# Interface edits in a minibinder against TOMM20-like protein 1

The starting design is a 93-residue helical minibinder that rests its first and third helices against TOMM20-like protein 1 from Sauria.

Target sequence: ILHVTLTERRKEYEKAKERDAELRNLRDTAKLQEFFLQEIQLGELWLARGEHKKSIEHLTNAIAVCTDPNKLIEVLEDTLPPHVFEMLVHSIPYTLQV

Starting design: MSSSKAAKAAKISRLKSRARSLIREAREKIKEKEENNPDNPDEEEDEEAELAAEMLRRLDEIEEEVDEIDDGGENADRILFALLAIVFAIMMV

Modelled complex:
Amino acid sequence: ILHVTLTERRKEYEKAKERDAELRNLRDTAKLQEFFLQEIQLGELWLARGEHKKSIEHLTNAIAVCTDPNKLIEVLEDTLPPHVFEMLVHSIPYTLQV
Amino acid sequence: MSSSKAAKAAKISRLKSRARSLIREAREKIKEKEENNPDNPDEEEDEEAELAAEMLRRLDEIEEEVDEIDDGGENADRILFALLAIVFAIMMV
Repeated sequence: ILHVTLTERRKEYEKAKERDAELRNLRDTAKLQEFFLQEIQLGELWLARGEHKKSIEHLTNAIAVCTDPNKLIEVLEDTLPPHVFEMLVHSIPYTLQV
Repeated sequence: MSSSKAAKAAKISRLKSRARSLIREAREKIKEKEENNPDNPDEEEDEEAELAAEMLRRLDEIEEEVDEIDDGGENADRILFALLAIVFAIMMV
């Protein structure tokens, strides 16, 4: 009886630990999604105001948390003015290289 | 001056093609996660299957919005970019 109870307690503890990790991962993913969308919106806001350096700062943050940054960069090349995109590209290589 | 409108329409068409490709990729990744789960879910207890269905429904809605965009519209590029951003966010799951 005692060894069965301890085995059941360990199994329940491991299930609860696994569930807590799953909930933390979902919460972290939701925070990253919110951060990404927020940075994209801020990047668009500053771009519309002509504040190109501020826009690039936010867009760089969005790229940093994106799971496929190369595809996002391709989209940005199609949407940003050419000189703004060049400024963005200079910001990205520095971040990735060093 | 004479080809500027055509150049903008070509850019929008390219962005639509990217959106459709990205949406297809997102659907494939969602379906791969379901296939990598060997258990057939009970309909009421499998939160993962319900989340996947919601994401696929959202992607269908986004694709419909992409198709409705007029390539010559004044805000077509901004609307497409916003939709693309949402697809990127969905792919982060």

On binder helix 3, Phe81, Phe88 and Met92 cover a largely hydrophobic surface that includes target Phe36, Ile40 and Val75. Helix 1 adds salt bridges, from Arg14 and Arg18 to target Asp78 and from Glu25 to target Lys71.

All structures and binding effects described here are computed, not measured. Each variant is built on and compared with the template, the best design so far.

## The charged face of helix 1 and its neighbours

The first variant changes lysine 11 to phenylalanine, glutamate 25 to tyrosine and phenylalanine 88 to tyrosine, and is predicted to bind much worse. No reliable pose emerges. Tyr25 cannot keep the salt bridge to target Lys71, and Tyr88 may bring a hydroxyl into a mostly nonpolar site.

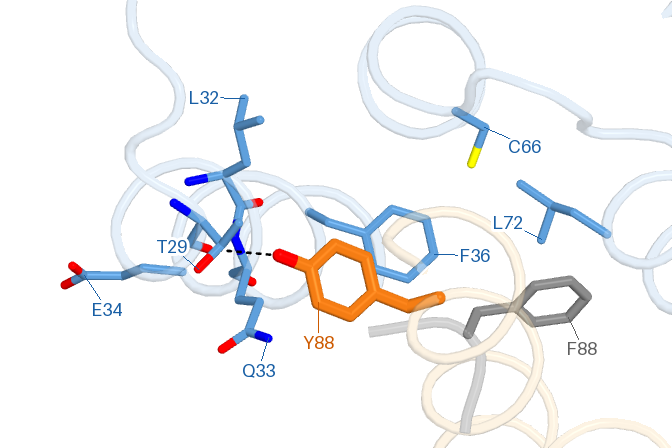
Phenylalanine 88 to tyrosine near target Phe36 and Leu72, with the old side chain gray, the new one orange and target residues blue. Here and below, any dashes link polar atoms that lie close in one sampled model; a bond that most other predictions lack is treated as absent in the text.

With arginine 14 to leucine, isoleucine 86 to valine and methionine 91 to leucine, predicted affinity is far lower. Leu14 still touches target Asp78 but cannot pair with its charge, and binder Leu84 loses target Val75. Positions 86 and 91 stay peripheral, making the lost salt bridge the likelier cause.

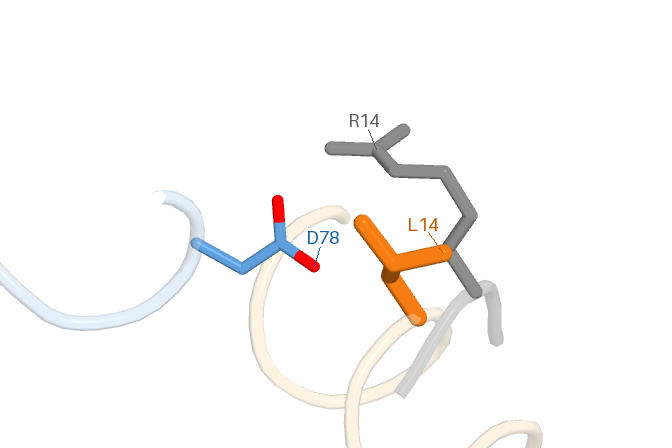
Arginine 14 to leucine beside target Asp78.

Combining lysine 11 to threonine, glutamate 25 to leucine and isoleucine 86 to valine makes the modelled interaction much weaker. The binder's placement becomes uncertain. The edits shorten a side chain that lay against target Asp78 and again remove the charge partner of target Lys71.

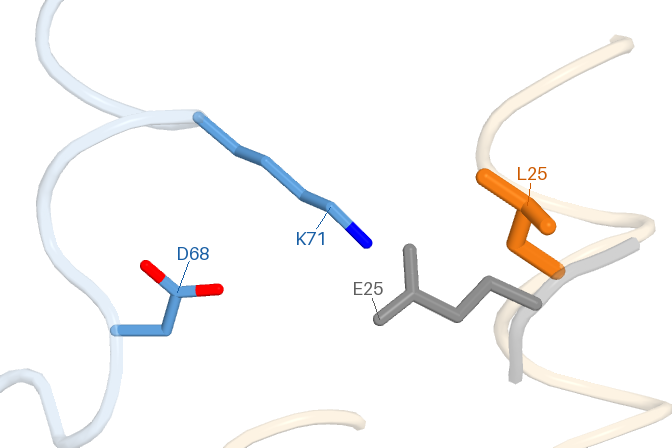
Glutamate 25 to leucine, with target Asp68 and Lys71.

Arginine 18 to leucine, isoleucine 90 to glycine and valine 93 to threonine give a poorer predicted binder. Arg18 bridged target Glu74 and Asp78, whereas the shorter, neutral leucine only grazes them. Thr93 gains contact with target Thr29, but Gly90 may loosen helix 3.

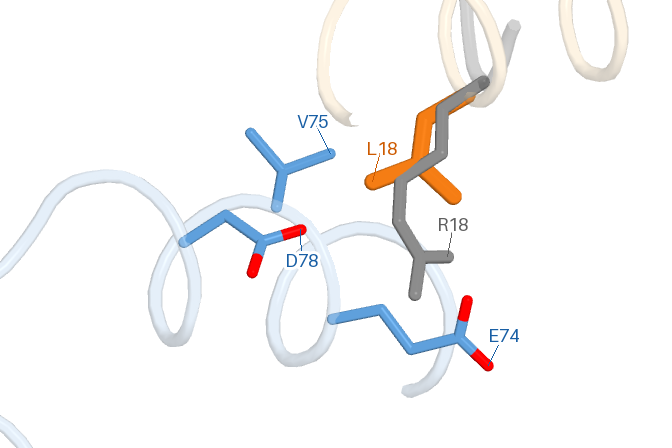
Arginine 18 to leucine, with target Glu74, Val75 and Asp78.

## Along helix 3

The modelled interface improves with glutamate 47 to leucine, alanine 82 to arginine and methionine 91 to leucine. The contacts do little to explain this: Leu47 has no stable target partner, and Leu91 remains marginal. Arg82 just reaches target Glu44, perhaps adding some electrostatic attraction. This variant becomes the template.

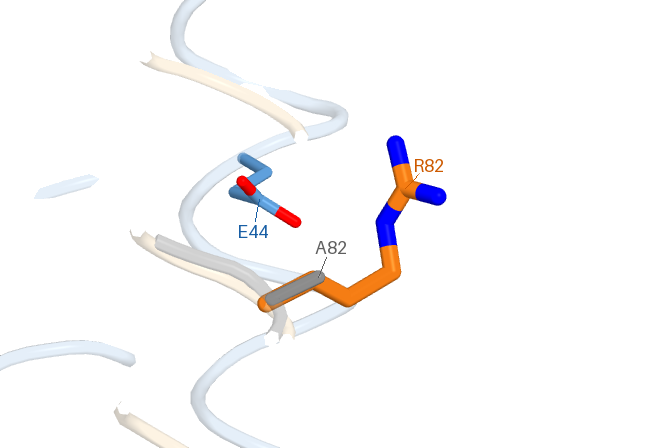
Alanine 82 to arginine near target Glu44.

Changing arginine 14 to glutamate, phenylalanine 81 to histidine and alanine 89 to leucine lowers predicted affinity sharply. The model finds no dependable arrangement. Glu14 could repel target Asp78, His81 brings polarity toward target Ile40 and Leu76, and Leu89 may crowd target Gln33 and Leu37.

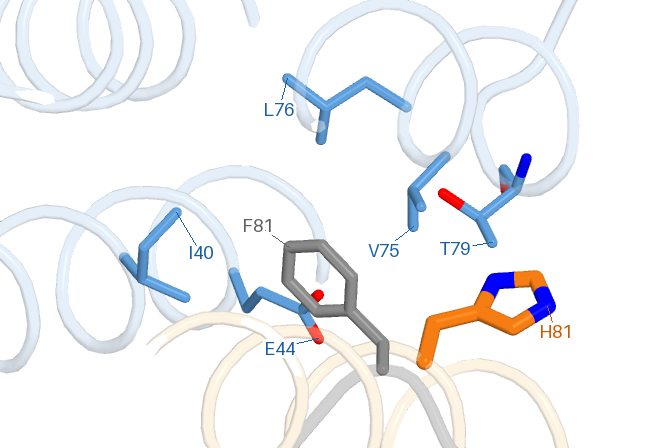
Phenylalanine 81 to histidine, with target Ile40, Glu44, Val75 and Leu76.

A variant with phenylalanine 81 to leucine, arginine 82 to tryptophan and alanine 85 to serine is predicted to bind better. Leu81 keeps target Glu44 and Thr79 but gives up Ile40, Val75 and Leu76. Trp82, unlike the arginine, lies against target Leu37 and Gln41, while Ser85 retains target Ile40 and binder Leu15 gains target Val75. The surface buried by the broad indole ring plausibly helps, though no edit is isolated. All three pass into the new template.

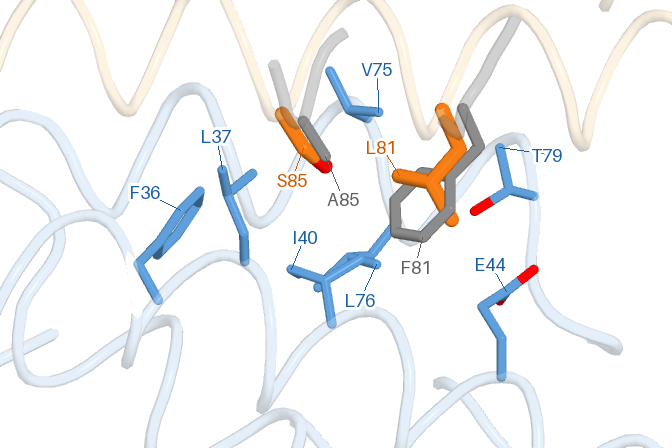
Phenylalanine 81 to leucine and alanine 85 to serine, with target Leu37, Ile40, Glu44 and Thr79.

Predicted affinity is lower after serine 21 to glutamate, tryptophan 82 to arginine and methionine 92 to leucine. Arg82 loses the ring's contacts with target Leu37 and Gln41, a likely cost. Leu92 trades target Val65 for Cys66, and Glu21 only brushes target Lys71.

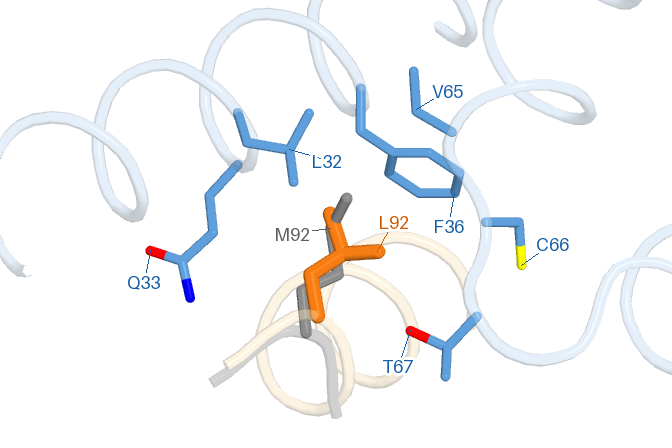
Methionine 92 to leucine among target Leu32, Phe36, Val65 and Cys66.

Glutamate 44 to valine, serine 85 to alanine and methionine 92 to leucine together make a much poorer predicted binder. Binder Val44 removes a possible repulsion from target Glu22 and meets target Arg19, while Ala85 keeps target Ile40. Leu92, however, touches only target Cys66, abandoning Leu32, Gln33, Phe36 and Val65, which suggests that this end of the helix is poorly seated.

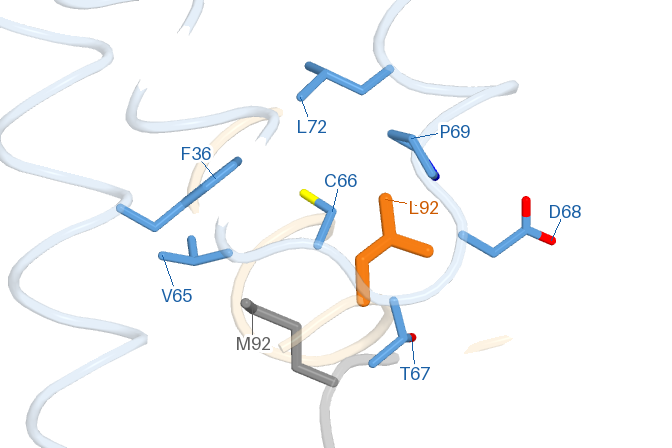
Methionine 92 to leucine, with target Phe36, Val65 and Cys66.

Arginine 78 to lysine, isoleucine 86 to leucine and leucine 91 to arginine leave predicted binding about the same. Binder Lys78 loses the arginine's salt bridge to target Glu44, while Leu86 settles against target Leu37. Arg91 pairs with target Asp68 but approaches the like charge of target Lys71. Gains and losses may cancel, and the template is retained.

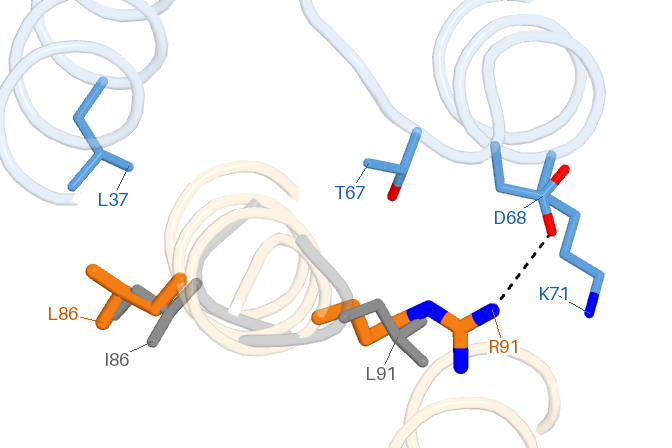
Leucine 91 to arginine and isoleucine 86 to leucine, with target Leu37, Asp68 and Lys71.

## The arginines of helix 1 and the packing face of helix 3

The modelled interface deteriorates greatly with arginine 14 to lysine, serine 85 to asparagine and alanine 89 to proline. No pose is well supported. Lysine preserves the charge, but proline probably distorts the helix where Ala89 forms a backbone hydrogen bond to target Gln33.

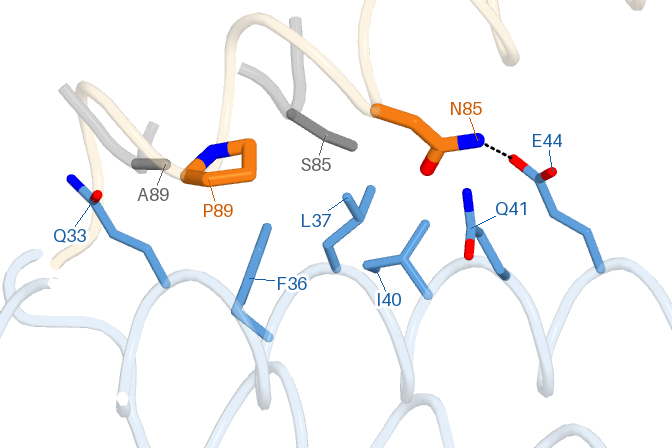
Alanine 89 to proline and serine 85 to asparagine, with target Gln33, Leu37 and Ile40.

With arginine 14 to leucine, leucine 15 to methionine and glutamate 25 to glutamine, the binder is predicted to bind far worse. Its position is unresolved. The edits neutralize partners of target Asp78 and Lys71 and alter the side chain covering target Val75 and Thr79, so helix 1 may lose its hold.

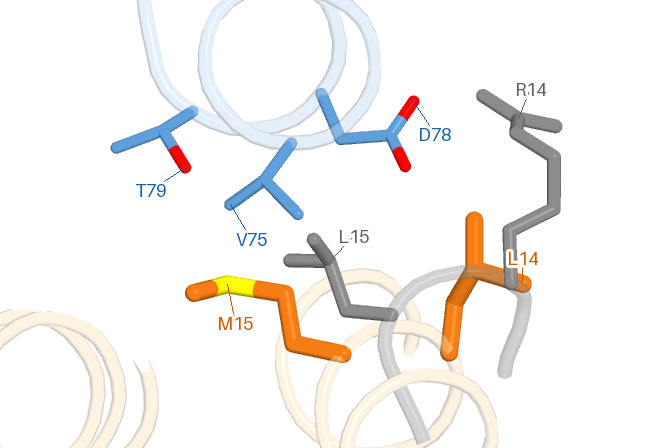
Leucine 15 to methionine and arginine 14 to leucine, with target Val75, Asp78 and Thr79.

The modelled interaction gets weaker with arginine 18 to lysine, serine 85 to alanine and phenylalanine 88 to methionine. Lys18 keeps the salt bridge to target Asp78 but swaps the one to target Glu74 for a hydrogen bond to its backbone. Met88 loses target Cys66 and Val75, suggesting that it fills the site less fully than a ring. Ala85 still meets target Ile40.

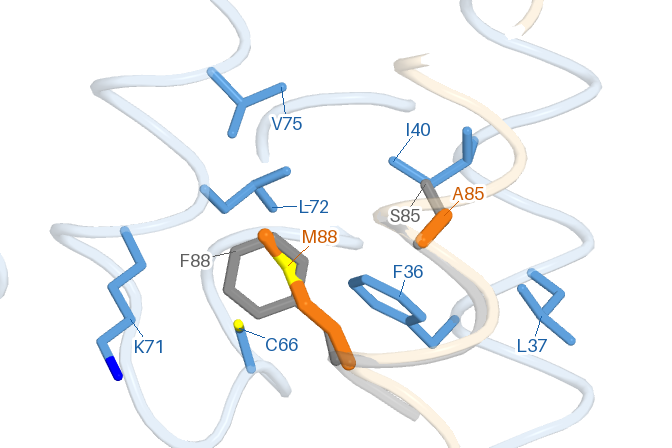
Phenylalanine 88 to methionine and serine 85 to alanine, with target Phe36, Ile40, Leu72 and Val75.

Arginine 18 to phenylalanine, tryptophan 82 to phenylalanine and leucine 91 to tryptophan yield a far lower predicted affinity. Without a trustworthy pose, the cause is uncertain. Phe18 cannot form the salt bridges to target Glu74 and Asp78, and Phe82 offers target Leu37 a smaller ring.

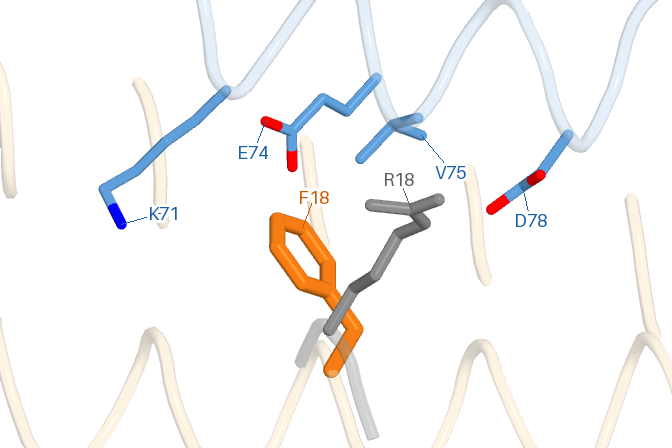
Arginine 18 to phenylalanine, with target Glu74, Val75 and Asp78.

A much poorer predicted binder results from serine 85 to glycine, alanine 89 to methionine and leucine 91 to lysine. The complex has no clear geometry. Glycine may destabilize the helix over target Ile40, and methionine may not fit where alanine sat against target Gln33 and Leu37.

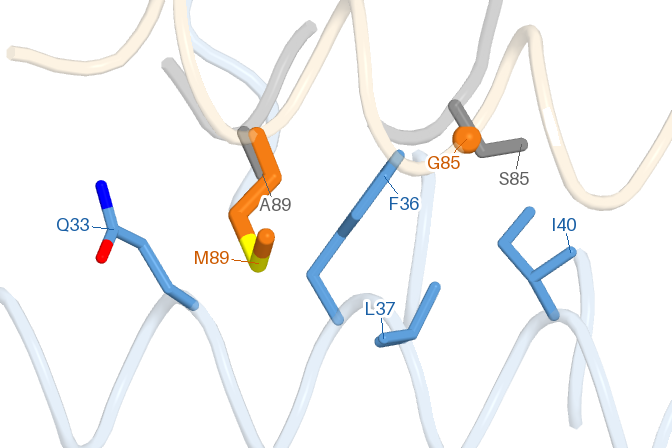
Alanine 89 to methionine and serine 85 to glycine, with target Gln33, Leu37 and Ile40.

After arginine 14 to lysine, phenylalanine 88 to tryptophan and alanine 89 to phenylalanine, the modelled interaction is far weaker. No convincing pose is found. Enlarging adjacent side chains that already packed against target Phe36 and Leu37 could push helix 3 off the surface.

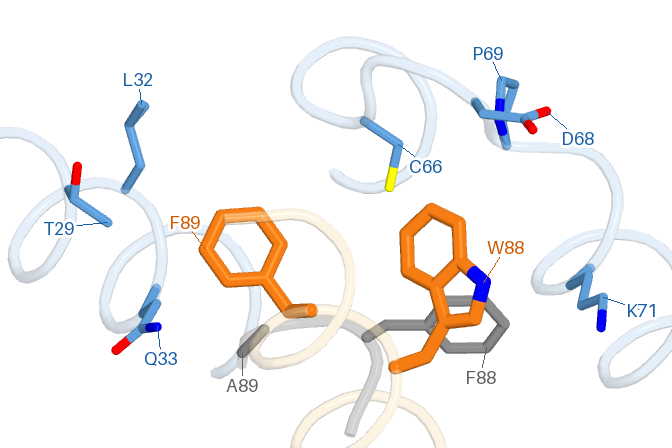
Phenylalanine 88 to tryptophan and alanine 89 to phenylalanine, with target Leu32, Gln33, Cys66 and Lys71.

The variant with arginine 78 to tyrosine, tryptophan 82 to histidine and methionine 92 to leucine is predicted to bind much worse. Binder Tyr78 contacts target Glu44 without the former salt bridge, His82 loses target Leu37 and Gln41, and Leu92 exchanges target Val65 for Cys66. Both charge pairing and packing appear to suffer.

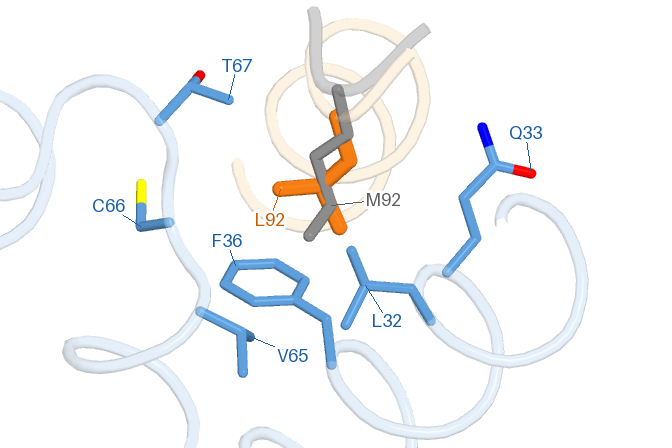
Methionine 92 to leucine, with target Leu32, Gln33, Val65 and Cys66.

## The complete interface

The best design carries glutamate 47 to leucine, phenylalanine 81 to leucine, alanine 82 to tryptophan, alanine 85 to serine and methionine 91 to leucine. It is predicted to bind far better than the starting design, with a confidently modelled interface.

Final design: MSSSKAAKAAKISRLKSRARSLIREAREKIKEKEENNPDNPDEEEDLEAELAAEMLRRLDEIEEEVDEIDDGGENADRILLWLLSIVFAILMV

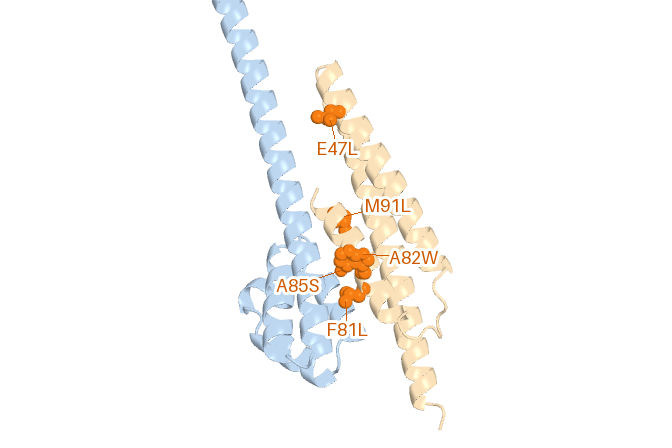
The final complex, with the target pale blue, the binder pale orange and side chains that differ from the start as orange spheres.

Because edits came in groups, preferences at single positions are inferences. On binder helix 1, the predictions favor arginines at 14 and 18 facing target Asp78, with Arg18 also reaching target Glu74. They also favor glutamate at 25 opposite target Lys71 and leucine at 15 over target Val75.

On helix 3, they favor phenylalanine at 88 and flexible methionine at 92 around target Phe36, and tryptophan at 82 against target Leu37 and Gln41. Leucine suffices at 81, beside a small serine at 85 and alanine at 89, and arginine at 78 pairs with target Glu44. Peripheral positions 86 and 91 appear more tolerant.

The predictions argue against neutralizing or reversing these charges on helix 1, replacing its arginines even with lysine, resizing residue 88, shrinking 82, adding bulk at 89, or placing glycine or proline in helix 3.